The target is emfourin, a protealysin inhibitor from an unclassified Frankia. Its site poses a mixed chemical problem: a glycine-rich loop offers mostly backbone around a single phenylalanine, while the neighboring surface intersperses hydrophobic side chains with charged ones. A binder has to cover the greasy parts without stranding polar groups.

Target sequence: MRVELERSGGFAGLTLRAVLDTDQLPPDQARKTEAALNTIRWDDQPPSPKGADYYQYQLTVTDPTGRQRSTTLYEPQIPTTLRPLLHQLVARGQLSS

Starting design, a 90-residue helical minibinder: MSKEEAAKMILESLEEDKELAEKQKRRVKKFLRKVKSLEEIIAMLRRILKEKEFYKEIEKLGAKLTKKQRKELRNFFRWARRMLKKVESN

Predicted starting complex, target first:
Amino acid sequence: MRVELERSGGFAGLTLRAVLDTDQLPPDQARKTEAALNTIRWDDQPPSPKGADYYQYQLTVTDPTGRQRSTTLYEPQIPTTLRPLLHQLVARGQLSS
Amino acid sequence: MSKEEAAKMILESLEEDKELAEKQKRRVKKFLRKVKSLEEIIAMLRRILKEKEFYKEIEKLGAKLTKKQRKELRNFFRWARRMLKKVESN
């Protein structure tokens, strides 16, 4: 499956974009990635947190049949189970203005 | 220092600073228009400085910043640190 991240918002004015294909991961790591993604409530969008320009993380997953799911997570709302995946995606990221 | 004095100082610094990116200035100004307390201004400045640690981490992990991006971030974090020092010392 293909996982895409867009990290945007904040004050610095830079956007980070990353792509990860789980078919290119070791099988154990691919399984952990898929398990973490399955903890997401893809059809439930929490409201934006008040009072700040928090970073937002937009995740888009494309399965092998081409079906897509997407969600937007704000930094304070990121589940602990997703943090290793987001760290891995961010490490592969490219920044733009 | 009052909220009004801090906001005025920050706005004047943004207008005078030619090294800051226009997008950074615009986002700070947008926040200041809706700020309700000095504590929120301090929190904004601390959040800006926390972004420094994020960019340090991703560079360490191999993400690529252009020379222009690196300079703009350095100027922004130095500016934010200077503002925070002034707000907290007065």

All structures and outcomes here are computed, and no affinity has been measured. Changes are always in the binder, and each candidate is built on the current lead, initially the starting design.

## Candidate 1

F31Y, M44V, E57W and K64R come together. Binder Phe31 (helix 2) and Met44 (helix 3) lie against target Phe11, while Glu57 (helix 3) and loop residue Lys64 graze target His87 and Leu95, respectively. One would expect this variant to bind about as tightly as the current lead, which stays.

Tyr31 adds target Gly51 and Asp53, Val44 retains Phe11, Trp57 covers His87 and Val90, and Arg64 finds no steady partner. The added contact brings no apparent net gain.

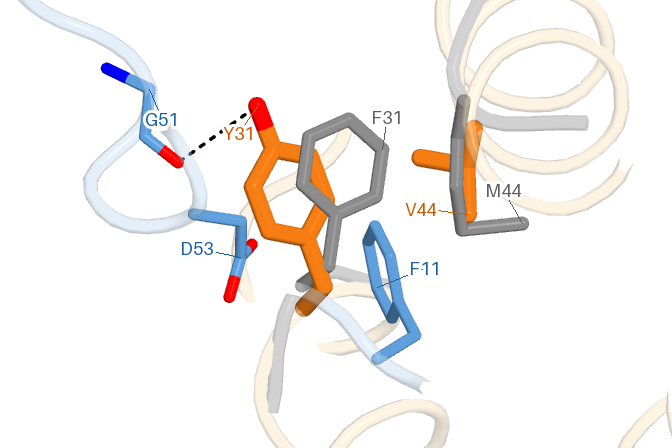
F31Y and M44V near target Phe11, Gly51 and Asp53, with old side chains gray, new ones orange and target residues blue. In every panel, a dashed line is a polar contact in that particular model; the text goes by what most predictions agree on, which may be fewer bonds.

## Candidate 2

R27K replaces a helix 2 arginine that hydrogen-bonds to the backbone of target Gly9 and Gly10 and rests on Phe11. The short version: likely no change in binding, so it is set aside.

Lys27 loses the Gly9 bond but keeps the Gly10 bond and forms a salt bridge with target Asp53, plausibly an even trade.

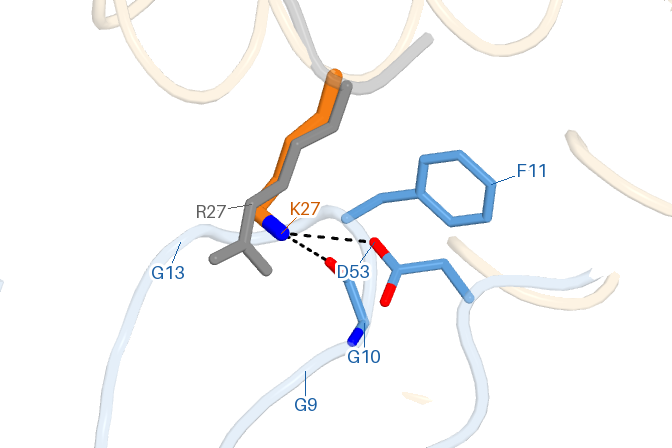
R27K beside target Gly9, Gly10, Phe11 and Asp53.

## Candidate 3

R27K, at the same glycine-loop contact, is paired with E57L, where the glutamate only brushes target His87. The predicted interaction is essentially unaffected, and the current lead stands.

Lys27 again pairs with target Asp53. Leu57 hardly reaches His87, suggesting that this position is peripheral.

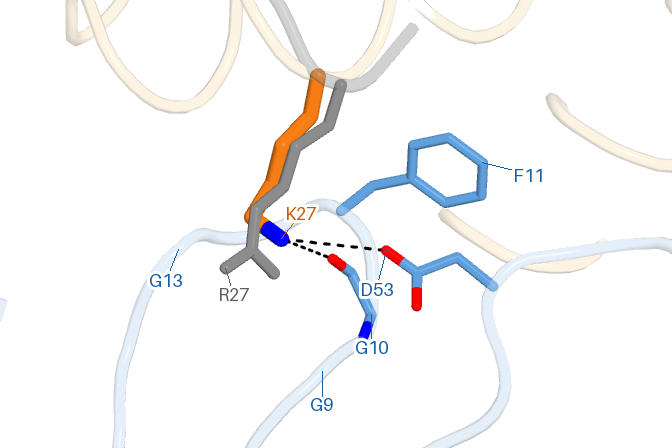
R27K with target Gly10, Phe11, Gly13 and Asp53.

## Candidate 4

Q24M, R27Q, E51A and F76A surround the target's glycine loop. Binder Gln24 (helix 2) hydrogen-bonds to its backbone at Ala12, Arg27 at Gly9 and Gly10, and Glu51 (helix 3) at Phe11 and Ala12. Glu51 also bonds to target Tyr55, and Phe76 (helix 4) covers Phe11 and Ala12. If these changes are made, binding is likely to be far poorer, so they are dropped.

The model cannot place this variant reliably. Stripping polar partners and aromatic cover from the loop is a likely cause, though no single change can be blamed.

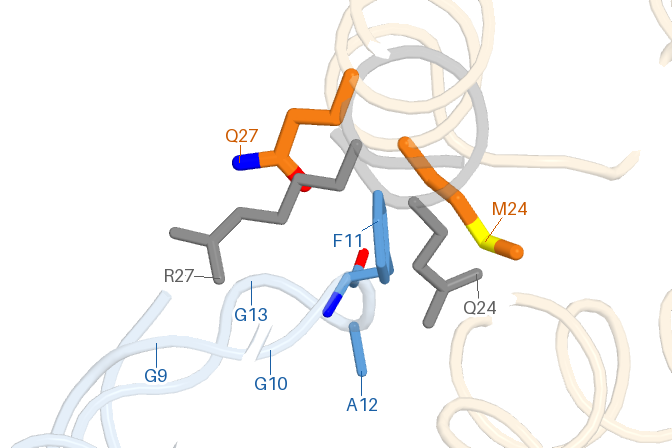
R27Q and Q24M along the target loop from Gly9 to Gly13.

## Candidate 5

Q24F and E51I put hydrophobic side chains in place of the binder's partners for the backbone of target Phe11 and Ala12. One would expect far weaker binding than with the current lead, which is retained.

Again no trustworthy binding geometry emerges. Neither new side chain can hydrogen-bond, which may leave the loop's backbone unsatisfied.

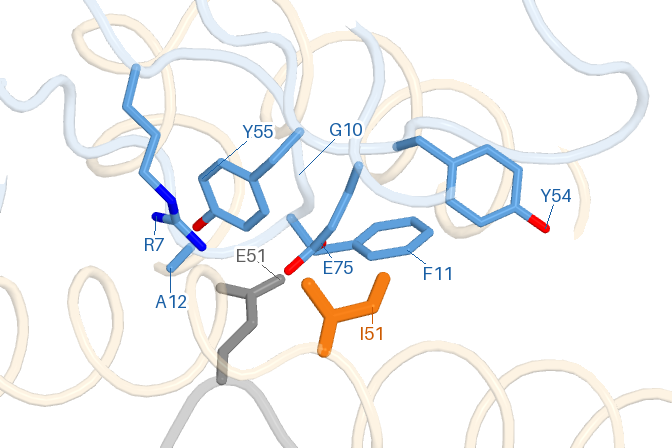
E51I near target Phe11, Ala12 and Tyr55, with the variant laid onto the earlier design's pose.

## Candidate 6

A63V enlarges a residue in the loop after helix 3 that barely reaches target Ala91 and Gly93. The short version: likely much better binding, and this becomes the current lead.

Val63 settles against target Ala91 and Leu95. The gain belongs to this change alone, probably because the added methyl groups fill a hydrophobic gap.

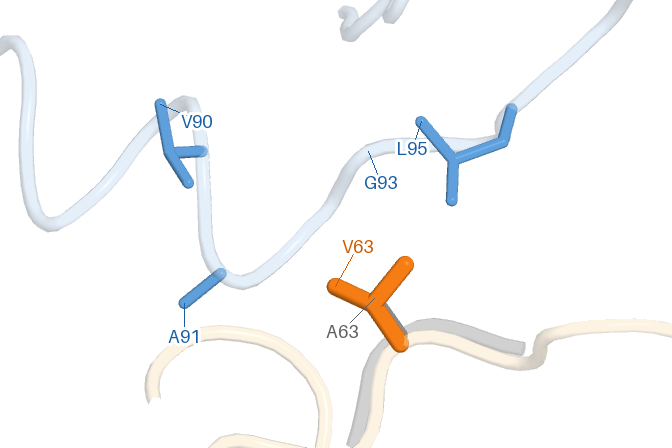
A63V among target Val90, Ala91, Gly93 and Leu95.

## Candidate 7

F54L and I58R alter helix 3, where Phe54 contacts target Arg7 and Val90, and Ile58 contacts Val90 and Leu95. The modelled interaction suffers badly, and both are discarded.

Leu54 shifts to target Tyr55. Arg58 hydrogen-bonds to the backbone of target Val90 and Gly93, while binder Val63 loses Leu95. Lost packing or a positive charge near target Arg7 could be responsible.

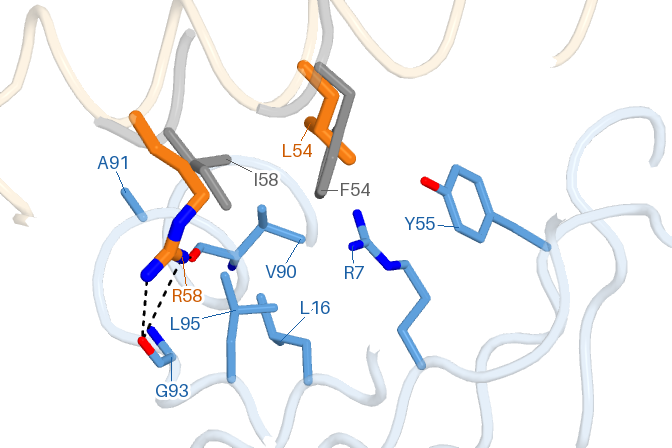
I58R and F54L near target Arg7, Tyr55, Val90 and Leu95.

## Candidate 8

K23R changes a helix 2 lysine resting on target Gly13, and I58E changes the isoleucine on Val90 and Leu95. If both are made, binding is likely to be better, and the pair enters the current lead.

Arg23 hydrogen-bonds to the target's Gly13 backbone and reaches Ser97. Glu58 forms a salt bridge with target Arg7 while still touching Val90. Either could outweigh the hydrogen bonds lost elsewhere, and this candidate cannot separate them.

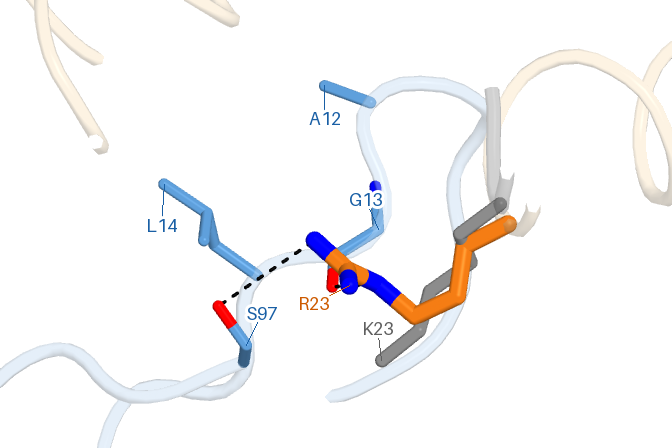
K23R beside target Ala12, Gly13, Leu14 and Ser97.

## Candidate 9

Q24L, M44Y, R47I and V63H span the interface. Gln24 bonds to target Ala12, Met44 touches Phe11, and Val63 sits on Ala91 and Leu95. Arg47, in helix 3, lies along target Phe11, Ala52 and Tyr54 and now pairs with Glu75. One would expect this variant to bind far more weakly, so it goes no further.

Its placement is too uncertain to read contacts from. Lost polar partners and crowding by the larger rings are both possible causes.

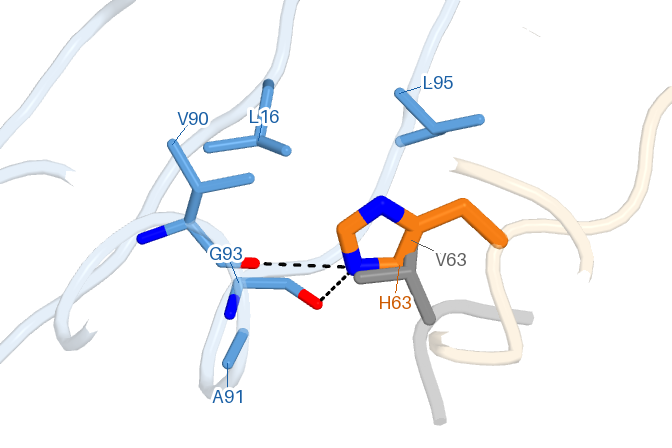
V63H near target Val90, Ala91 and Leu95.

## Candidate 10

L61M swaps a helix 3 leucine lying against target His87 and Ala91. The short version: likely no change in binding, and the leucine stays.

Met61 keeps both neighbors and adds target Val90. This patch seems to accept either hydrophobic side chain.

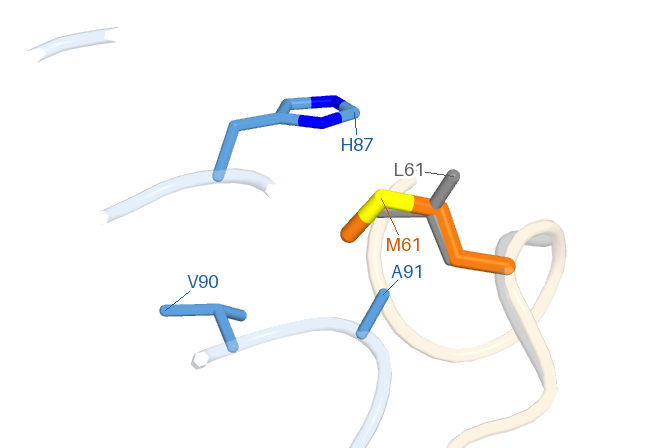
L61M against target His87, Val90 and Ala91.

## Candidate 11

R47I replaces the arginine paired with target Glu75, and K64Q replaces a lysine that skims Leu95. The predicted interaction suffers, leaving the current lead in place.

Ile47 preserves the packing on target Phe11, Ala52 and Tyr54 but offers Glu75 nothing. Since Gln64 remains marginal, the missing polar contact is the likelier explanation.

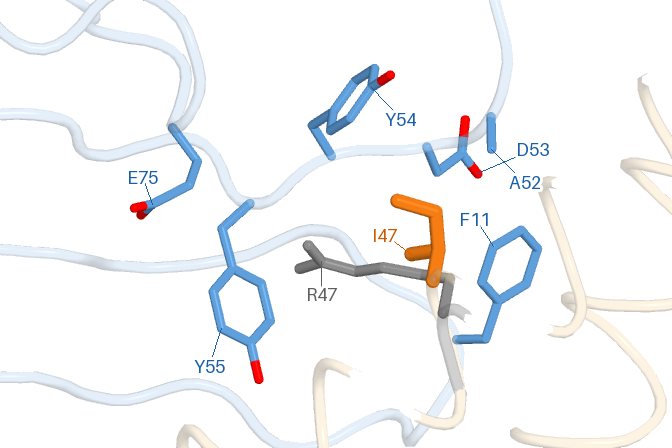
R47I near target Phe11, Ala52, Tyr54 and Glu75.

## Candidate 12

R27K returns in a lead where Arg27 bonds to the backbone of target Gly10 and touches Phe11 and Gly13. If it is made, binding is likely to be comparable, so arginine is kept.

Lys27 holds those contacts and adds the salt bridge to target Asp53. Either long, positive side chain appears to serve.

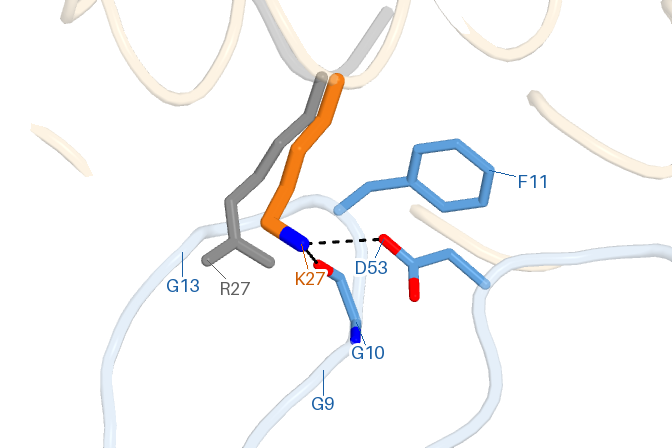
R27K beside target Gly10, Phe11, Gly13 and Asp53.

## Candidate 13

E58P replaces the glutamate on target Arg7 and Val90, and L65N replaces a loop leucine on Leu95. One would expect much weaker binding than with the current lead, and neither is adopted.

Asn65 still touches target Leu95, but Pro58 has no steady partner. Beyond removing the salt bridge, proline may distort helix 3, whose Arg47 and Leu61 also lose contacts.

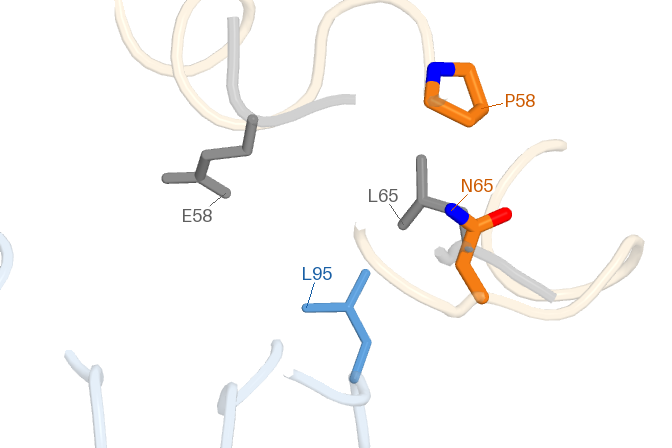
E58P and L65N with target Leu95, the old binder laid onto the new pose.

## Candidate 14

E58M alone exchanges the partner of target Arg7 and Val90 for an uncharged side chain. The short version: likely much worse binding, so Glu58 remains.

Met58 packs against target Leu16, Val90 and Leu95, but the Arg7 salt bridge disappears, as does that between binder Arg47 and target Glu75. This isolates position 58 and suggests that charge pairing is worth more here than extra hydrophobic contact.

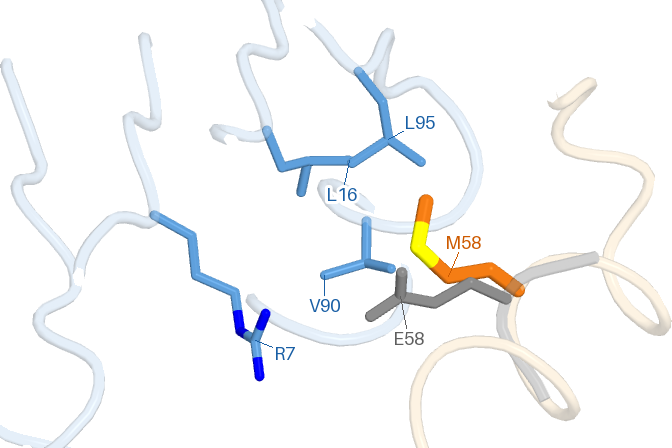
E58M among target Arg7, Leu16, Val90 and Leu95.

## Candidate 15

R23S, E57M, E58I and L61K are combined. Arg23 bonds to target Gly13, Glu57 has no steady contact, Glu58 pairs with Arg7, and Leu61 covers His87 and Ala91. The computed interaction suffers, and the set is dropped.

Ser23 scarcely reaches the target loop, Met57 meets Val90, Ile58 returns to Val90 and Leu95, and Lys61 keeps only Ala91. The decline fits the loss of the Arg7 pairing, though the other changes may contribute.

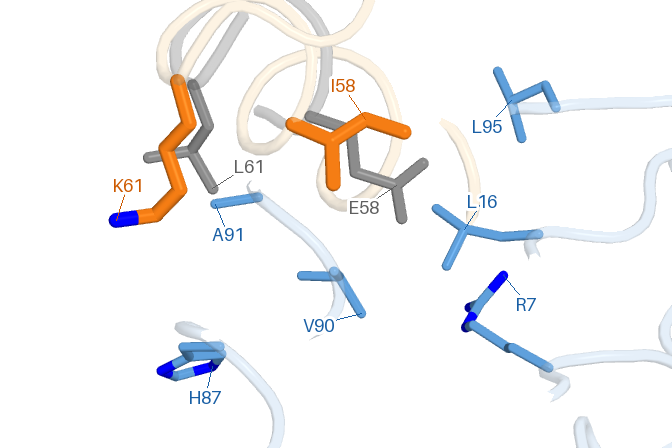
E58I and L61K near target Arg7, His87, Val90, Ala91 and Leu95.

## Candidate 16

R27K, F31Y, R47D and L61K come together. Arg27 holds the target's glycine loop, Phe31 touches Phe11 and Ala52, Arg47 pairs with Glu75, and Leu61 covers His87 and Ala91. If these are made, binding is likely to be poorer, so the current lead holds.

Lys27 pairs with target Asp53, Tyr31 keeps only Phe11, and Lys61 only His87. Asp47 makes little contact and brings negative charge toward target Asp53 and Glu75, a plausible but unisolated cause.

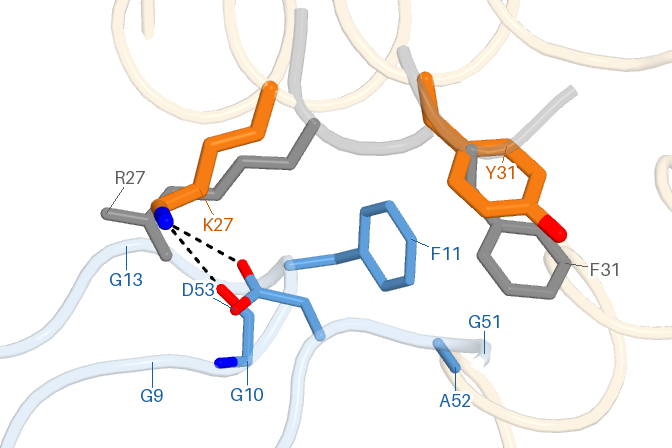
R27K and F31Y near target Gly10, Phe11, Ala52 and Asp53.

## Candidate 17

V28F, F31Y, R47Y and Y55L rearrange the aromatics. Binder Val28 (helix 2) grazes target Phe11, Phe31 touches Phe11 and Ala52, and Arg47 pairs with Glu75. Binder Tyr55 (helix 3) rests on target Ala12, Leu14 and Leu95. One would expect this variant to bind more tightly, and it becomes the current lead.

Phe28 now packs on target Phe11, Tyr31 extends to Asp53, and Leu55 retains only Leu14. Tyr47 lies along target Ala52, Asp53 and Tyr54 and hydrogen-bonds to Glu75 and the target's Tyr55 backbone, while binder Lys50 takes over the Glu75 salt bridge. Fuller enclosure of Phe11 with Glu75 still satisfied may explain the gain, but the credit cannot be divided.

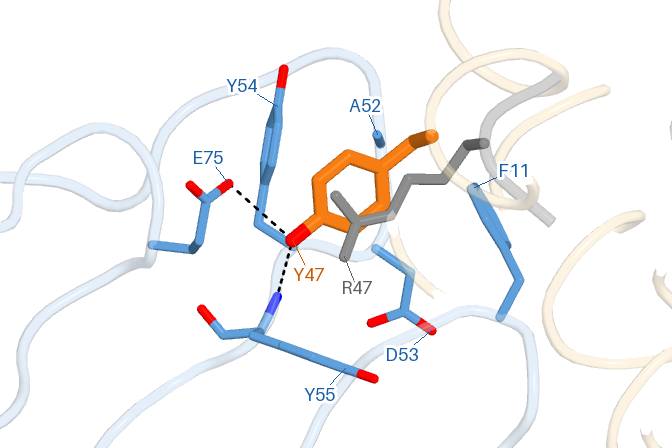
R47Y near target Ala52, Asp53, Tyr54, Tyr55 and Glu75.

## What the predictions favor

The best design overall is candidate 17, carrying K23R, V28F, F31Y, R47Y, Y55L, I58E and A63V. It has a confidently modelled interface and is predicted to bind far better than the start.

Final sequence: MSKEEAAKMILESLEEDKELAERQKRRFKKYLRKVKSLEEIIAMLRYILKEKEFLKEEEKLGVKLTKKQRKELRNFFRWARRMLKKVESN

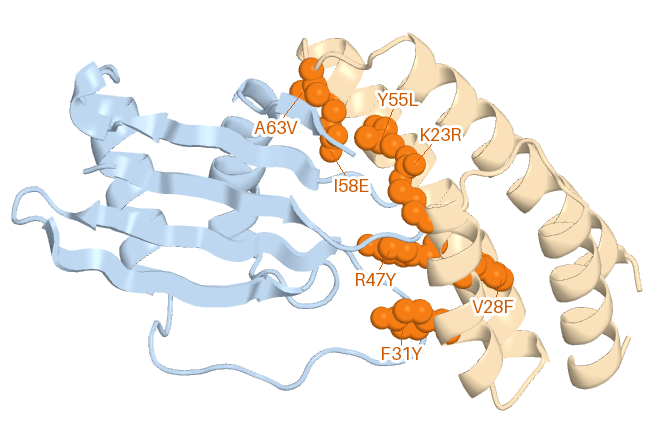
The final complex, with the target pale blue, the binder pale orange and side chains that differ from the start as orange spheres.

The predictions favor a hydrophobic enclosure for target Phe11, built from binder Phe28, Tyr31, Met44, Ile48 and Phe76. The surrounding backbone wants polar partners, supplied by binder Arg23, Glu51 and either arginine or lysine at 27. Binder Leu55 and Leu73 cover target Leu14.

The clearest individual preferences are valine over alanine at binder position 63, against target Leu95, and glutamate over methionine at 58, opposite target Arg7. Position 47 fares best with a large side chain that can bond to target Glu75, such as arginine or tyrosine. Position 61 accepts leucine or methionine, while 57 and 64 seem to offer little.

The predictions disfavor hydrophobic replacements for binder Gln24 and Glu51, isoleucine or aspartate at 47, and proline or arginine at 58, although these appear only in combinations. Extra hydrophobic contact is not expected to make up for leaving this target's charges and backbone without partners.